# Fitting a minibinder to a Rikenellaceae fumarylacetoacetase-like protein

The surface this binder covers is mostly loops, with a few strand residues, and it mixes charged side chains with nonpolar ones. It belongs to a fumarylacetoacetase-like C-terminal domain-containing protein from Rikenellaceae.

Target sequence, possibly one domain of the protein: MNILVSPLTGGSFYFRSDSTLIRALTDFYKPDYVESISAVPVICFRSERSGKSVLEQFARRYLGPFSCGIILKAVLRGDSVKEADRIFVQNALDYSTVIPYDLIPLDRLPDSISASRPFVIKINGLERCRIEQHPGIQELSRRFADISRYCSVRTGDMLAFELAPEVPVGREEHLTATFGTGGSISIIVR

Starting binder, a helical design of 65 residues: SPEERRRAIYRAKGILWDQIMRLYDELNRLEDLAAAGRGTPESDARSAQLRAEIKQLHAQIQALN

In silico complex, binder last:
């Protein structure tokens, strides 16, 4: 299973493999070649179809049941990893892709994230990110169509969409995220 | 304990998720055969059945909450 990630505007596409995936509460142990960690809120969809170079008008058919999640991004120490290997290393960290088991039917998307039921990230109990609106179907369709130009998607892959700028998470800090759909994530960076 | 119950629920969800992934593996093999011109009415019916089973398993995961 591949996890294809669509960035916020100005960012780069990337992959996560299921070797990075975790579903539950866990500690994240920062490797010695990592300088710092940040958390990116995402909304993730199971792909309903296989394809490549999908036209925007057909992209909606790919969006299956979904969950909110967290992607941990690493800044590597400048001299600890060869330049040619940095992108691979940044996207290979164990437990860095956090997507709960519970996937919500697509028809529940309008009720998924709202001002009354926000996606909130707290660091040590302090709110650092609040998302009060999910992306629209047209935006999701466009963003999926764009990444599909360069990469095949298989039925059962995950399609992750970044929702907001990254949030720094320091050593020994406790990240909690609560989703509008009722799920939650808890991560301690060690 | 509440912690032991929470862990048991996560293990049960993991078992259902592993089953879903096995069904996707079969579904992708059938879709590969179809793309190679080797699909049959029987394999198309099996693909539809697999999609229905996957939907049911996702519902079972949600019911464990």
């Amino acid at each position: 299973m591949n996890i294809l990630v669509s960035p916020l505007t100005g960012g780069s596409f990337y992959f996560r493999s299921d070797s990075t995936l975790i579903r539950a509460l866990t500690d994240f142990y920062k490797p010695d070649y990592v300088e710092s960690i940040s958390a990116v809120p995402v909304i993730c969809f199971r792909s309903e179809r296989s394809g490549k170079s999908v036209l925007e008008q057909f992209a909606r058919r790919y969006l299956g049941p979904f969950s909110c999640g967290i992607i941990l991004k690493a800044v590597l120490r400048g001299d600890s990893v060869k330049e040619a290997d940095r992108i691979f290393v940044q996207n290979a960290l164990d437990y860095s892709t956090v997507i709960p088991y519970d996937l919500i039917p697509l028809d529940r998307l309008p009720d998924s994230i709202s001002a009354s039921r926000p996606f909130v990230i707290k660091i040590n109990g302090l709110e650092r990110c609040r998302i009060e609106q999910h992306p629209g179907i047209q935006e999701l369709s466009r963003r999926f169509a764009d990444i599909s130009r360069y990469c095949s998607v298989r039925t059962g892959d995950m399609l992750a969409f970044e929702l907001a700028p990254e949030v720094p998470v320091g050593r020994e800090e406790h990240l909690t995220a609560t989703f509008g759909t009722g799920g939650s994530i808890s991560i301690i960076v060690r | 304990s509440p912690e032991e119950r929470r862990r048991a629920i996560y293990r049960a969800k993991g078992i259902l998720w592993d089953q879903i992934m096995r069904l996707y593996d079969e579904l992708n093999r059938l879709e590969d055969l179809a793309a190679a011109g080797r699909g049959t009415p029987e394999s198309d019916a099996r693909s539809a059945q697999l999609r229905a089973e996957i939907k049911q398993l996702h519902a079972q995961i949600q019911a464990l909450n």

Every structure and outcome here comes from computer prediction, with no laboratory measurement. Each step makes replacements in the reference, meaning the best binder so far.

## Step 1: p.Arg6Tyr/p.Asn65Tyr

Could you check whether p.Arg6Tyr/p.Asn65Tyr gives the target a stronger partner than the starting design? No, it is predicted to be a much weaker one.

Binder Arg6 has no steady target contact, while Asn65 hydrogen-bonds to target Asp102. Losing that bond may matter, but the variant cannot be placed reliably, and neither replacement can be singled out.

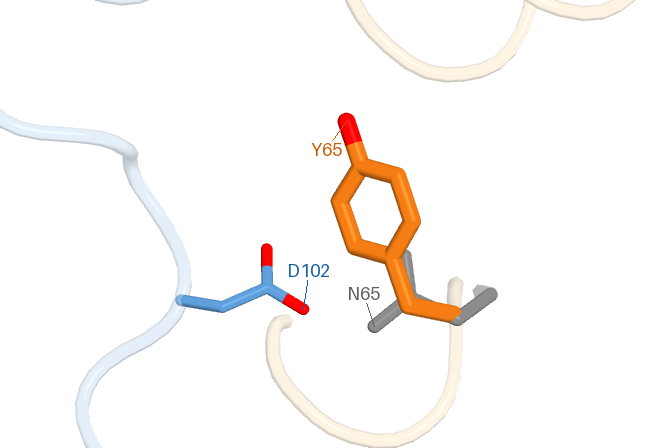
The p.Asn65Tyr replacement is overlaid on the reference pose near target Asp102, with the old side chain gray, the new one orange and the target blue. In every panel, a dashed line is a polar contact in that particular model; a bond that most other predictions lack is treated as absent in the text.

## Step 2: p.Arg6Ile/p.Met21Ala/p.Glu31Lys

Judge the p.Arg6Ile/p.Met21Ala/p.Glu31Lys variant: does predicted binding drop? Yes, it drops sharply.

In the reference, Met21 rests against target Met1 and Glu31 hydrogen-bonds to target Thr155. Shortening one and reversing the other's charge could undo both contacts, though the variant's position is too uncertain to tell.

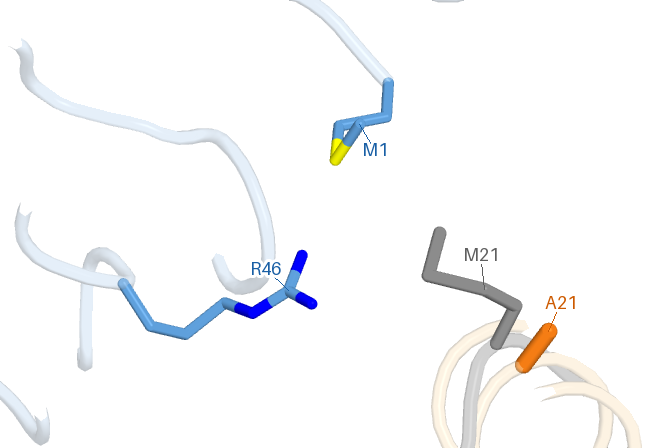
The p.Met21Ala replacement is overlaid on the reference pose beside target Met1 and Arg46.

## Step 3: p.Gly14Val

Say whether p.Gly14Val raises predicted binding. It doesn't; it lowers it greatly.

Binder Gly14, in the first helix, only grazes target Tyr101. No dependable complex emerges with valine, perhaps because a branched side chain needs space that glycine leaves to the target.

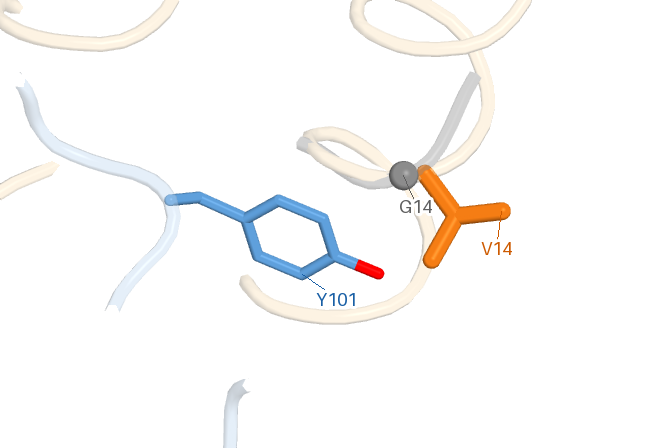
The p.Gly14Val replacement is overlaid on the reference pose beside target Tyr101.

## Step 4: p.Arg51Leu/p.His58Phe

Does p.Arg51Leu/p.His58Phe leave predicted binding intact? Yes, and it improves it.

In the second helix, Leu51 gives up arginine's hydrogen bond to the backbone of target Glu48. Phe58 keeps histidine's contact with target Leu103 and also reaches target Arg46.

Elsewhere, binder Tyr10 and Asn28 gain hydrogen bonds, and target Arg23 trades its contact with binder Trp17 for a salt bridge to binder Asp18. The benefit may therefore be spread across the interface. Both replacements enter the reference.

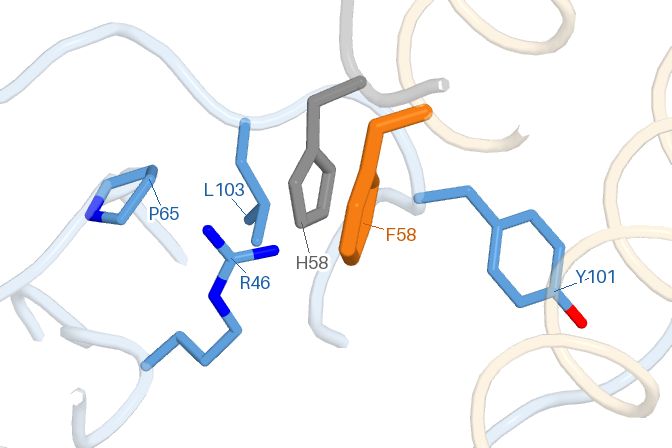
The p.His58Phe replacement is shown with target Arg46, Pro65, Tyr101 and Leu103.

## Step 5: p.Tyr10Phe/p.Leu51Arg/p.Gln62Arg

Does p.Tyr10Phe/p.Leu51Arg/p.Gln62Arg give the target a stronger partner than the reference? Yes, a stronger one is predicted.

Lacking a hydroxyl, binder Phe10 lies against target Ile22 instead of hydrogen-bonding to its backbone, and still covers target Arg23, Ala24, Leu25 and Tyr101. The restored Arg51 makes a backbone hydrogen bond and a salt bridge with target Glu48, despite the like charge of nearby target Arg49. Binder Arg62 keeps glutamine's bond to the backbone of target Leu103 and adds contact with target Pro105.

Any of these could contribute, and all three replacements are carried forward.

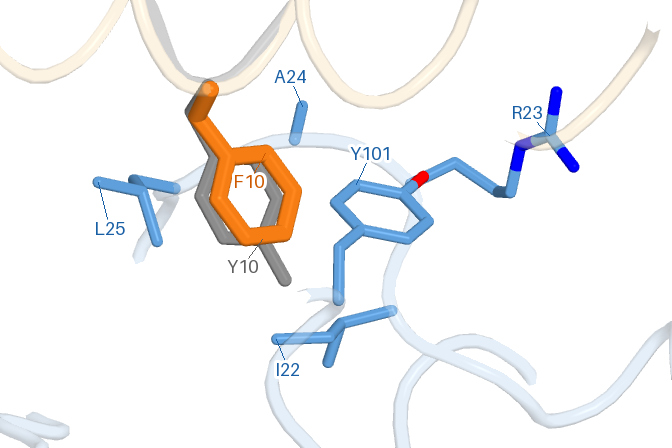
The p.Tyr10Phe replacement is shown with target Ile22 through Leu25 and Tyr101.

## Step 6: p.Tyr24His

Judge the p.Tyr24His variant: does modelled binding drop? Yes, it drops steeply.

Binder Tyr24 lies across target Arg46, Thr155 and Gly156. Histidine's smaller, more polar ring probably covers this patch less well, although there is no trustworthy arrangement to inspect.

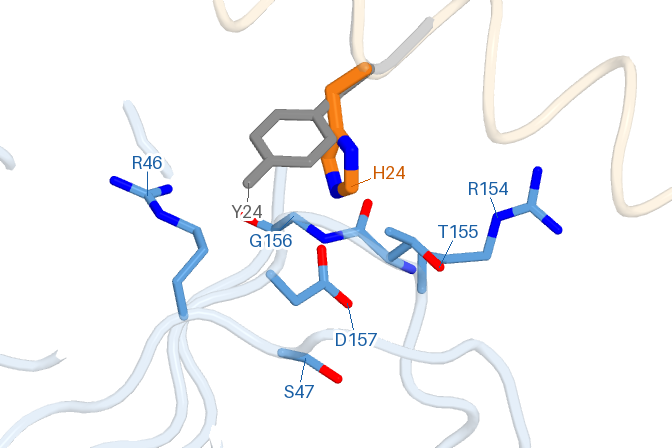
The p.Tyr24His replacement is overlaid on the reference pose near target Arg46, Thr155 and Gly156.

## Step 7: p.Lys13Asn/p.Trp17His/p.Arg62Phe

Say whether p.Lys13Asn/p.Trp17His/p.Arg62Phe raises predicted binding. It doesn't; it lowers it severely.

The binder loses the lysine that pairs with target Asp102, the large ring against target Met1, Leu21, Arg23 and Tyr101, and the arginine bonded to target Leu103. Any of these losses might explain why the variant finds no convincing placement.

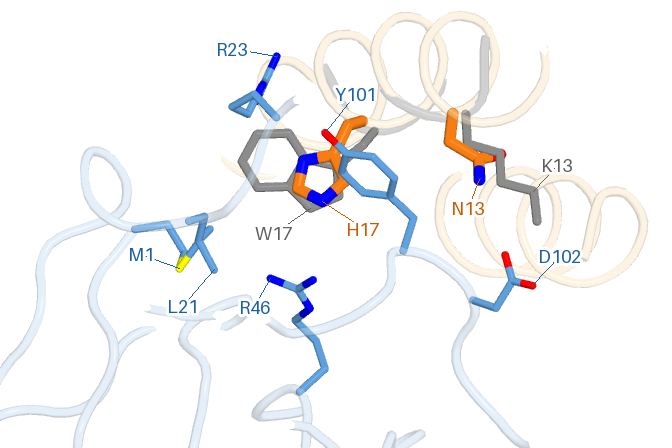
The p.Lys13Asn/p.Trp17His replacements are overlaid on the reference pose near target Met1, Tyr101 and Asp102.

## Step 8: p.Phe58Asp

Does p.Phe58Asp leave computed binding intact? Yes, and it improves it.

In the current reference, Phe58 leans only on target Leu103. Aspartate exchanges that contact for a salt bridge with target Arg46, suggesting that matching this positive charge is worth more here than nonpolar packing. Asp58 joins the reference.

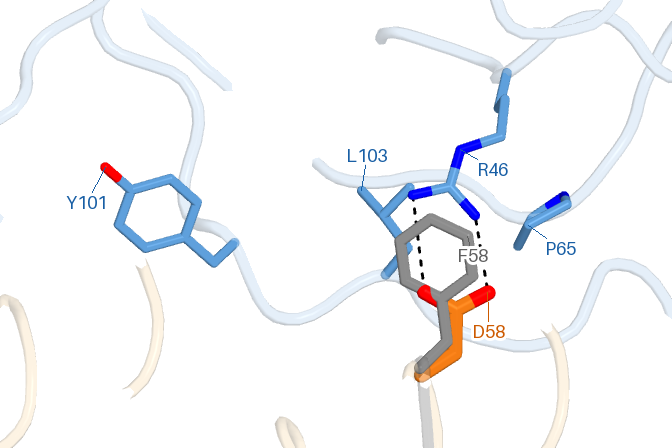
The p.Phe58Asp replacement is shown with target Arg46 and Leu103.

## Step 9: p.Lys13Asn/p.Asn28Tyr

Could you check whether p.Lys13Asn/p.Asn28Tyr makes a stronger partner than the reference? No, the prediction is a far weaker one.

Binder Asn13 still meets target Tyr101 but cannot form lysine's salt bridge with target Asp102. Binder Tyr28 stays against target Arg154 but loses asparagine's hydrogen bonds to target Ser50 and Thr155. The salt bridge from binder Asp32 to target Arg154 also goes, and new contacts nearby apparently fail to compensate.

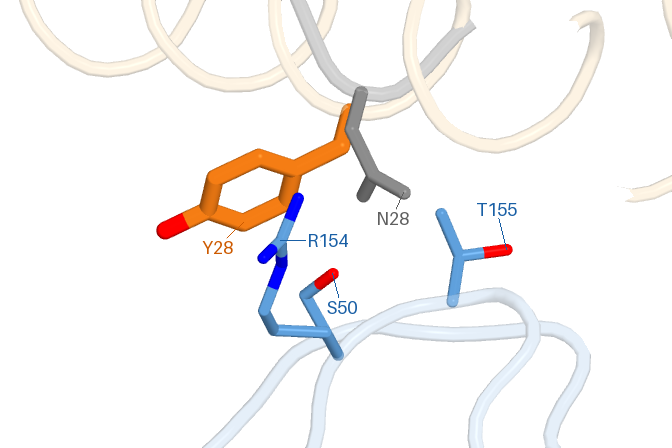
The p.Asn28Tyr replacement is shown with target Ser50, Arg154 and Thr155.

## Step 10: p.Trp17Tyr/p.Arg62Trp

Judge the p.Trp17Tyr/p.Arg62Trp variant: does predicted binding drop? Yes, by a wide margin.

Binder Trp17 sits among target Met1, Tyr101, Leu103 and Met158. Tyrosine hydrogen-bonds to target Arg23 but keeps only Tyr101 of that largely nonpolar group. Binder Trp62 loses the bond to the backbone of target Leu103, so either replacement could be costly.

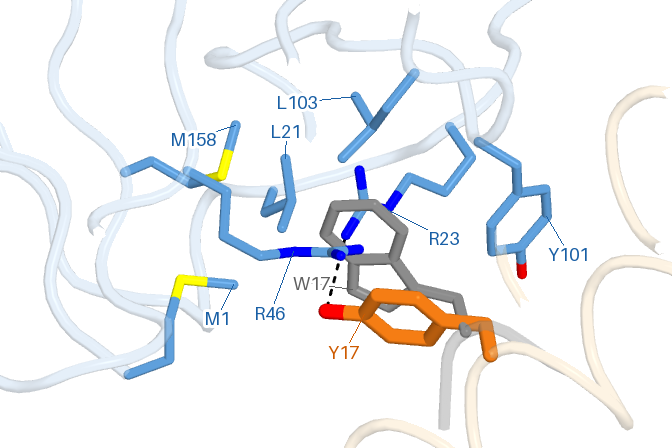
The p.Trp17Tyr replacement is shown with target Met1, Arg23, Tyr101, Leu103 and Met158.

## Step 11: p.Glu31Gln/p.Arg62Ala

Say whether p.Glu31Gln/p.Arg62Ala raises modelled binding. It doesn't; it lowers it greatly.

The binder sits differently, with Gln31 making no steady contact and Ala62 merely brushing target Asp27, Tyr29 and Arg190. The former hydrogen bonds to target Thr155 and Leu103 may have helped hold it in position.

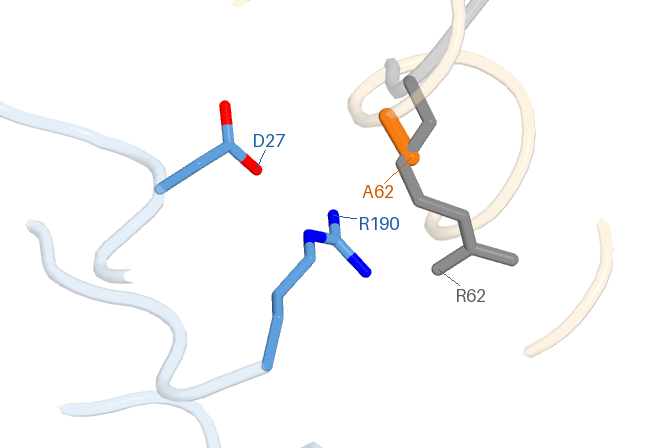
The p.Arg62Ala replacement is shown near target Asp27 and Arg190, with the reference overlaid on the variant's pose.

## Step 12: p.Arg7Trp/p.Trp17Tyr/p.Asn28Glu

Does p.Arg7Trp/p.Trp17Tyr/p.Asn28Glu leave predicted binding intact? No, it impairs it severely.

Binder Trp7 loses arginine's hydrogen bond to the backbone of target Leu25. Binder Tyr17 again gives up target Met1, Leu103 and Met158, while binder Glu28 lacks asparagine's bonds to target Ser50 and Thr155. The cost cannot be assigned to one site.

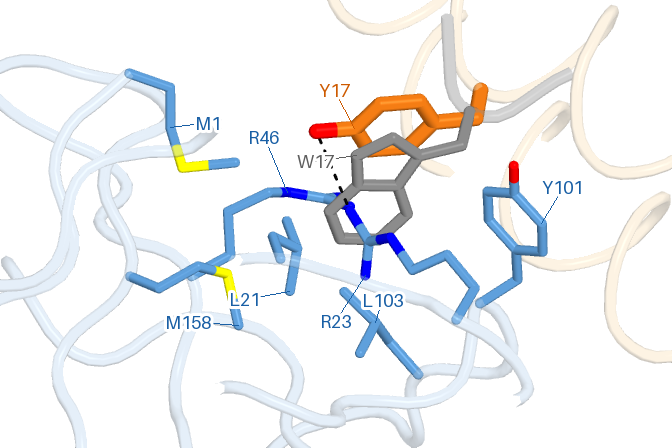
The p.Trp17Tyr replacement is shown among target Met1, Arg23, Tyr101 and Met158.

## Step 13: p.Lys13Tyr/p.Gly14Ser

Does p.Lys13Tyr/p.Gly14Ser give the target a stronger partner than the reference? No, a much weaker one is expected.

Binder Tyr13 touches target Tyr101 but loses the salt bridge to target Asp102, a plausible cause. Binder Ser14, like glycine, only skims that target tyrosine, though its added bulk may also matter.

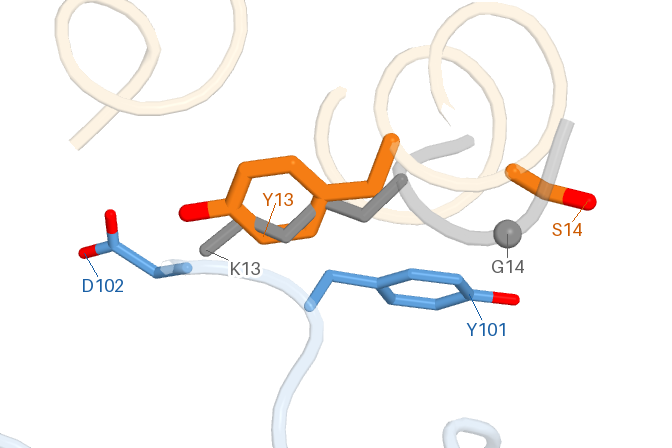
The p.Lys13Tyr/p.Gly14Ser replacements are shown with target Tyr101 and Asp102.

## Step 14: p.Arg6Ala/p.Lys13Leu

Judge the p.Arg6Ala/p.Lys13Leu variant: does computed binding drop? Yes, it drops sharply.

Binder position 6 hardly reaches target Leu25 before or after. Binder Leu13 keeps contact with target Tyr101 but lets go of Asp102, which now pairs with binder Arg62. That new salt bridge seems a poor substitute for lysine's.

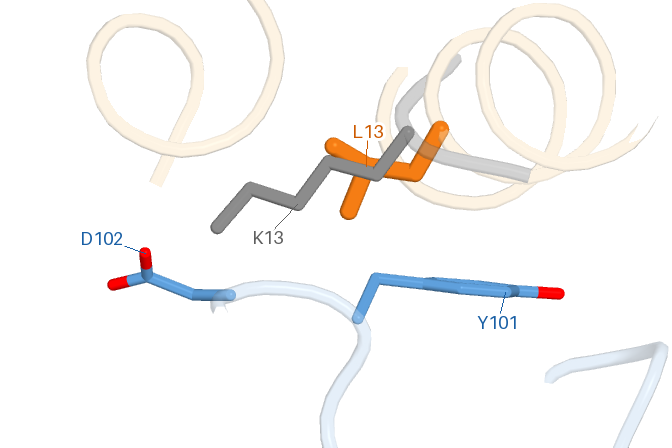
The p.Lys13Leu replacement is shown with target Tyr101 and Asp102.

## Step 15: p.Trp17Phe

Say whether p.Trp17Phe raises predicted binding. It doesn't; binding is about flat.

Phenylalanine keeps target Met1 and Tyr101 and picks up Leu21 in place of Leu103 and Met158. A nonpolar aromatic ring appears sufficient here. The reference keeps Trp17.

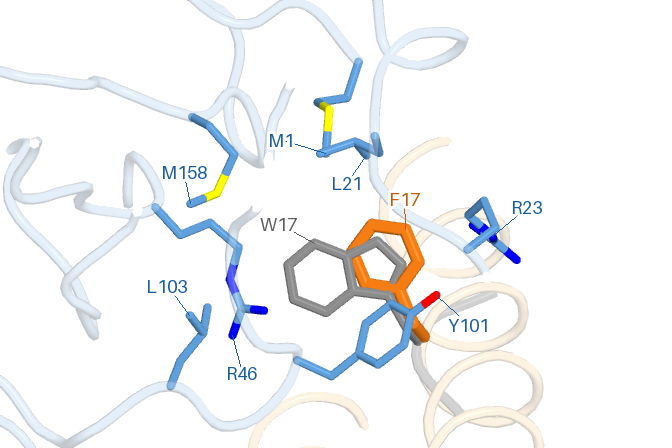
The p.Trp17Phe replacement is shown with target Met1, Leu21, Tyr101, Leu103 and Met158.

## Step 16: p.Tyr24His/p.Glu31Asp

Does p.Tyr24His/p.Glu31Asp leave modelled binding intact? No, it impairs it.

Binder His24 still covers target Arg46, Thr155 and Gly156, and binder Asp31 keeps the hydrogen bond to that threonine, so these contacts do not explain the decline. Farther off, binder Phe10 loses packing with target Ile22, as does binder Lys13 with target Asp102, possibly reflecting a looser fit.

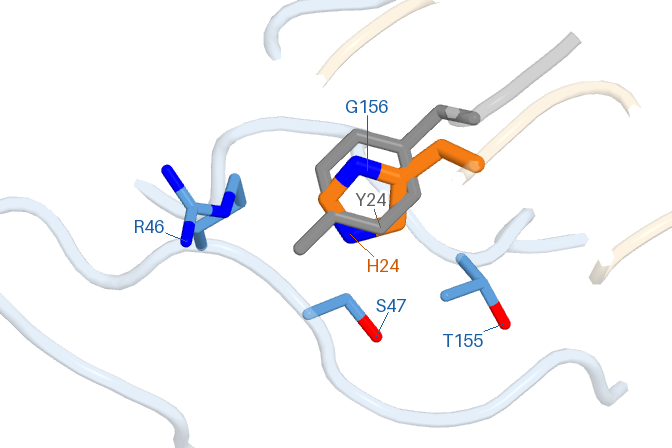
The p.Tyr24His replacement is shown with target Arg46, Ser47, Thr155 and Gly156.

## Step 17: p.Ile61Lys

Could you check whether p.Ile61Lys makes a stronger partner than the reference? No, a weaker one is predicted.

Binder Ile61, in the second helix, rests on target Tyr101 and Asp102. Lysine keeps the tyrosine contact and hydrogen-bonds to its backbone, but leaves the aspartate despite their opposite charges. A compact nonpolar side chain probably fits better.

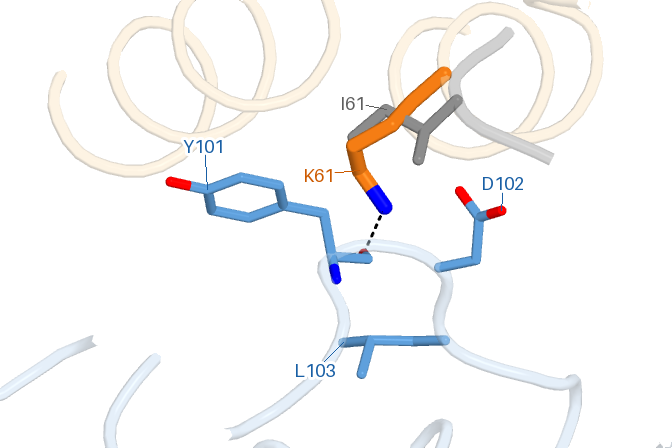
The p.Ile61Lys replacement is shown with target Tyr101, Asp102 and Leu103.

## What the predictions favor

The best design is the reference from step 8, predicted to bind far better than the start. It carries p.Tyr10Phe/p.His58Asp/p.Gln62Arg, with position 51 back at its original arginine.

Final sequence: SPEERRRAIFRAKGILWDQIMRLYDELNRLEDLAAAGRGTPESDARSAQLRAEIKQLDAQIRALN

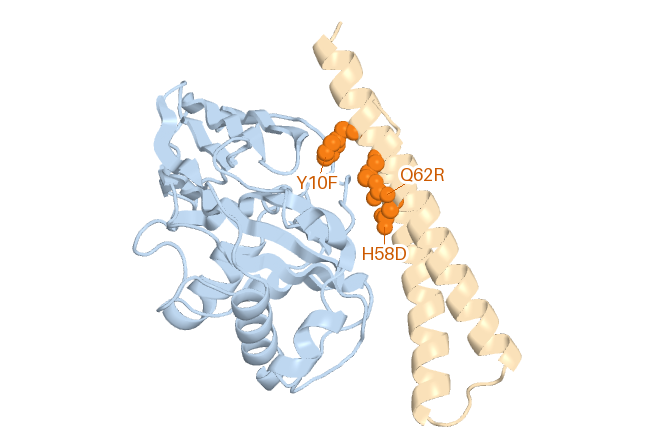
The final complex shows the target in pale blue and the binder in pale orange, with side chains that differ from the start as orange spheres.

On the binder's first helix, the predictions favor aromatic rings: Phe10 against the target's Ile22 to Leu25 loop, tryptophan or phenylalanine at 17 beside target Met1 and Tyr101, and Tyr24 over target Arg46, Thr155 and Gly156. They also favor a tiny Gly14, a positive Lys13 for target Asp102, and hydrogen bonds from binder Asn28 and Glu31 to target Thr155.

On the second helix, they favor Asp58 opposite target Arg46, nonpolar Ile61 against target Tyr101, and arginines at 51 and 62 reaching target Glu48 and the Leu103 backbone. The preferences at binder positions 10, 13, 28, 31, 51 and 62 rest on combined replacements and are less certain.

The predictions argue against valine at binder position 14, histidine at 24 and lysine at 61. More tentatively, they discourage removing the charge at 13, placing a more polar ring at 17, or giving up the hydrogen bonds at 28, 31 and 62.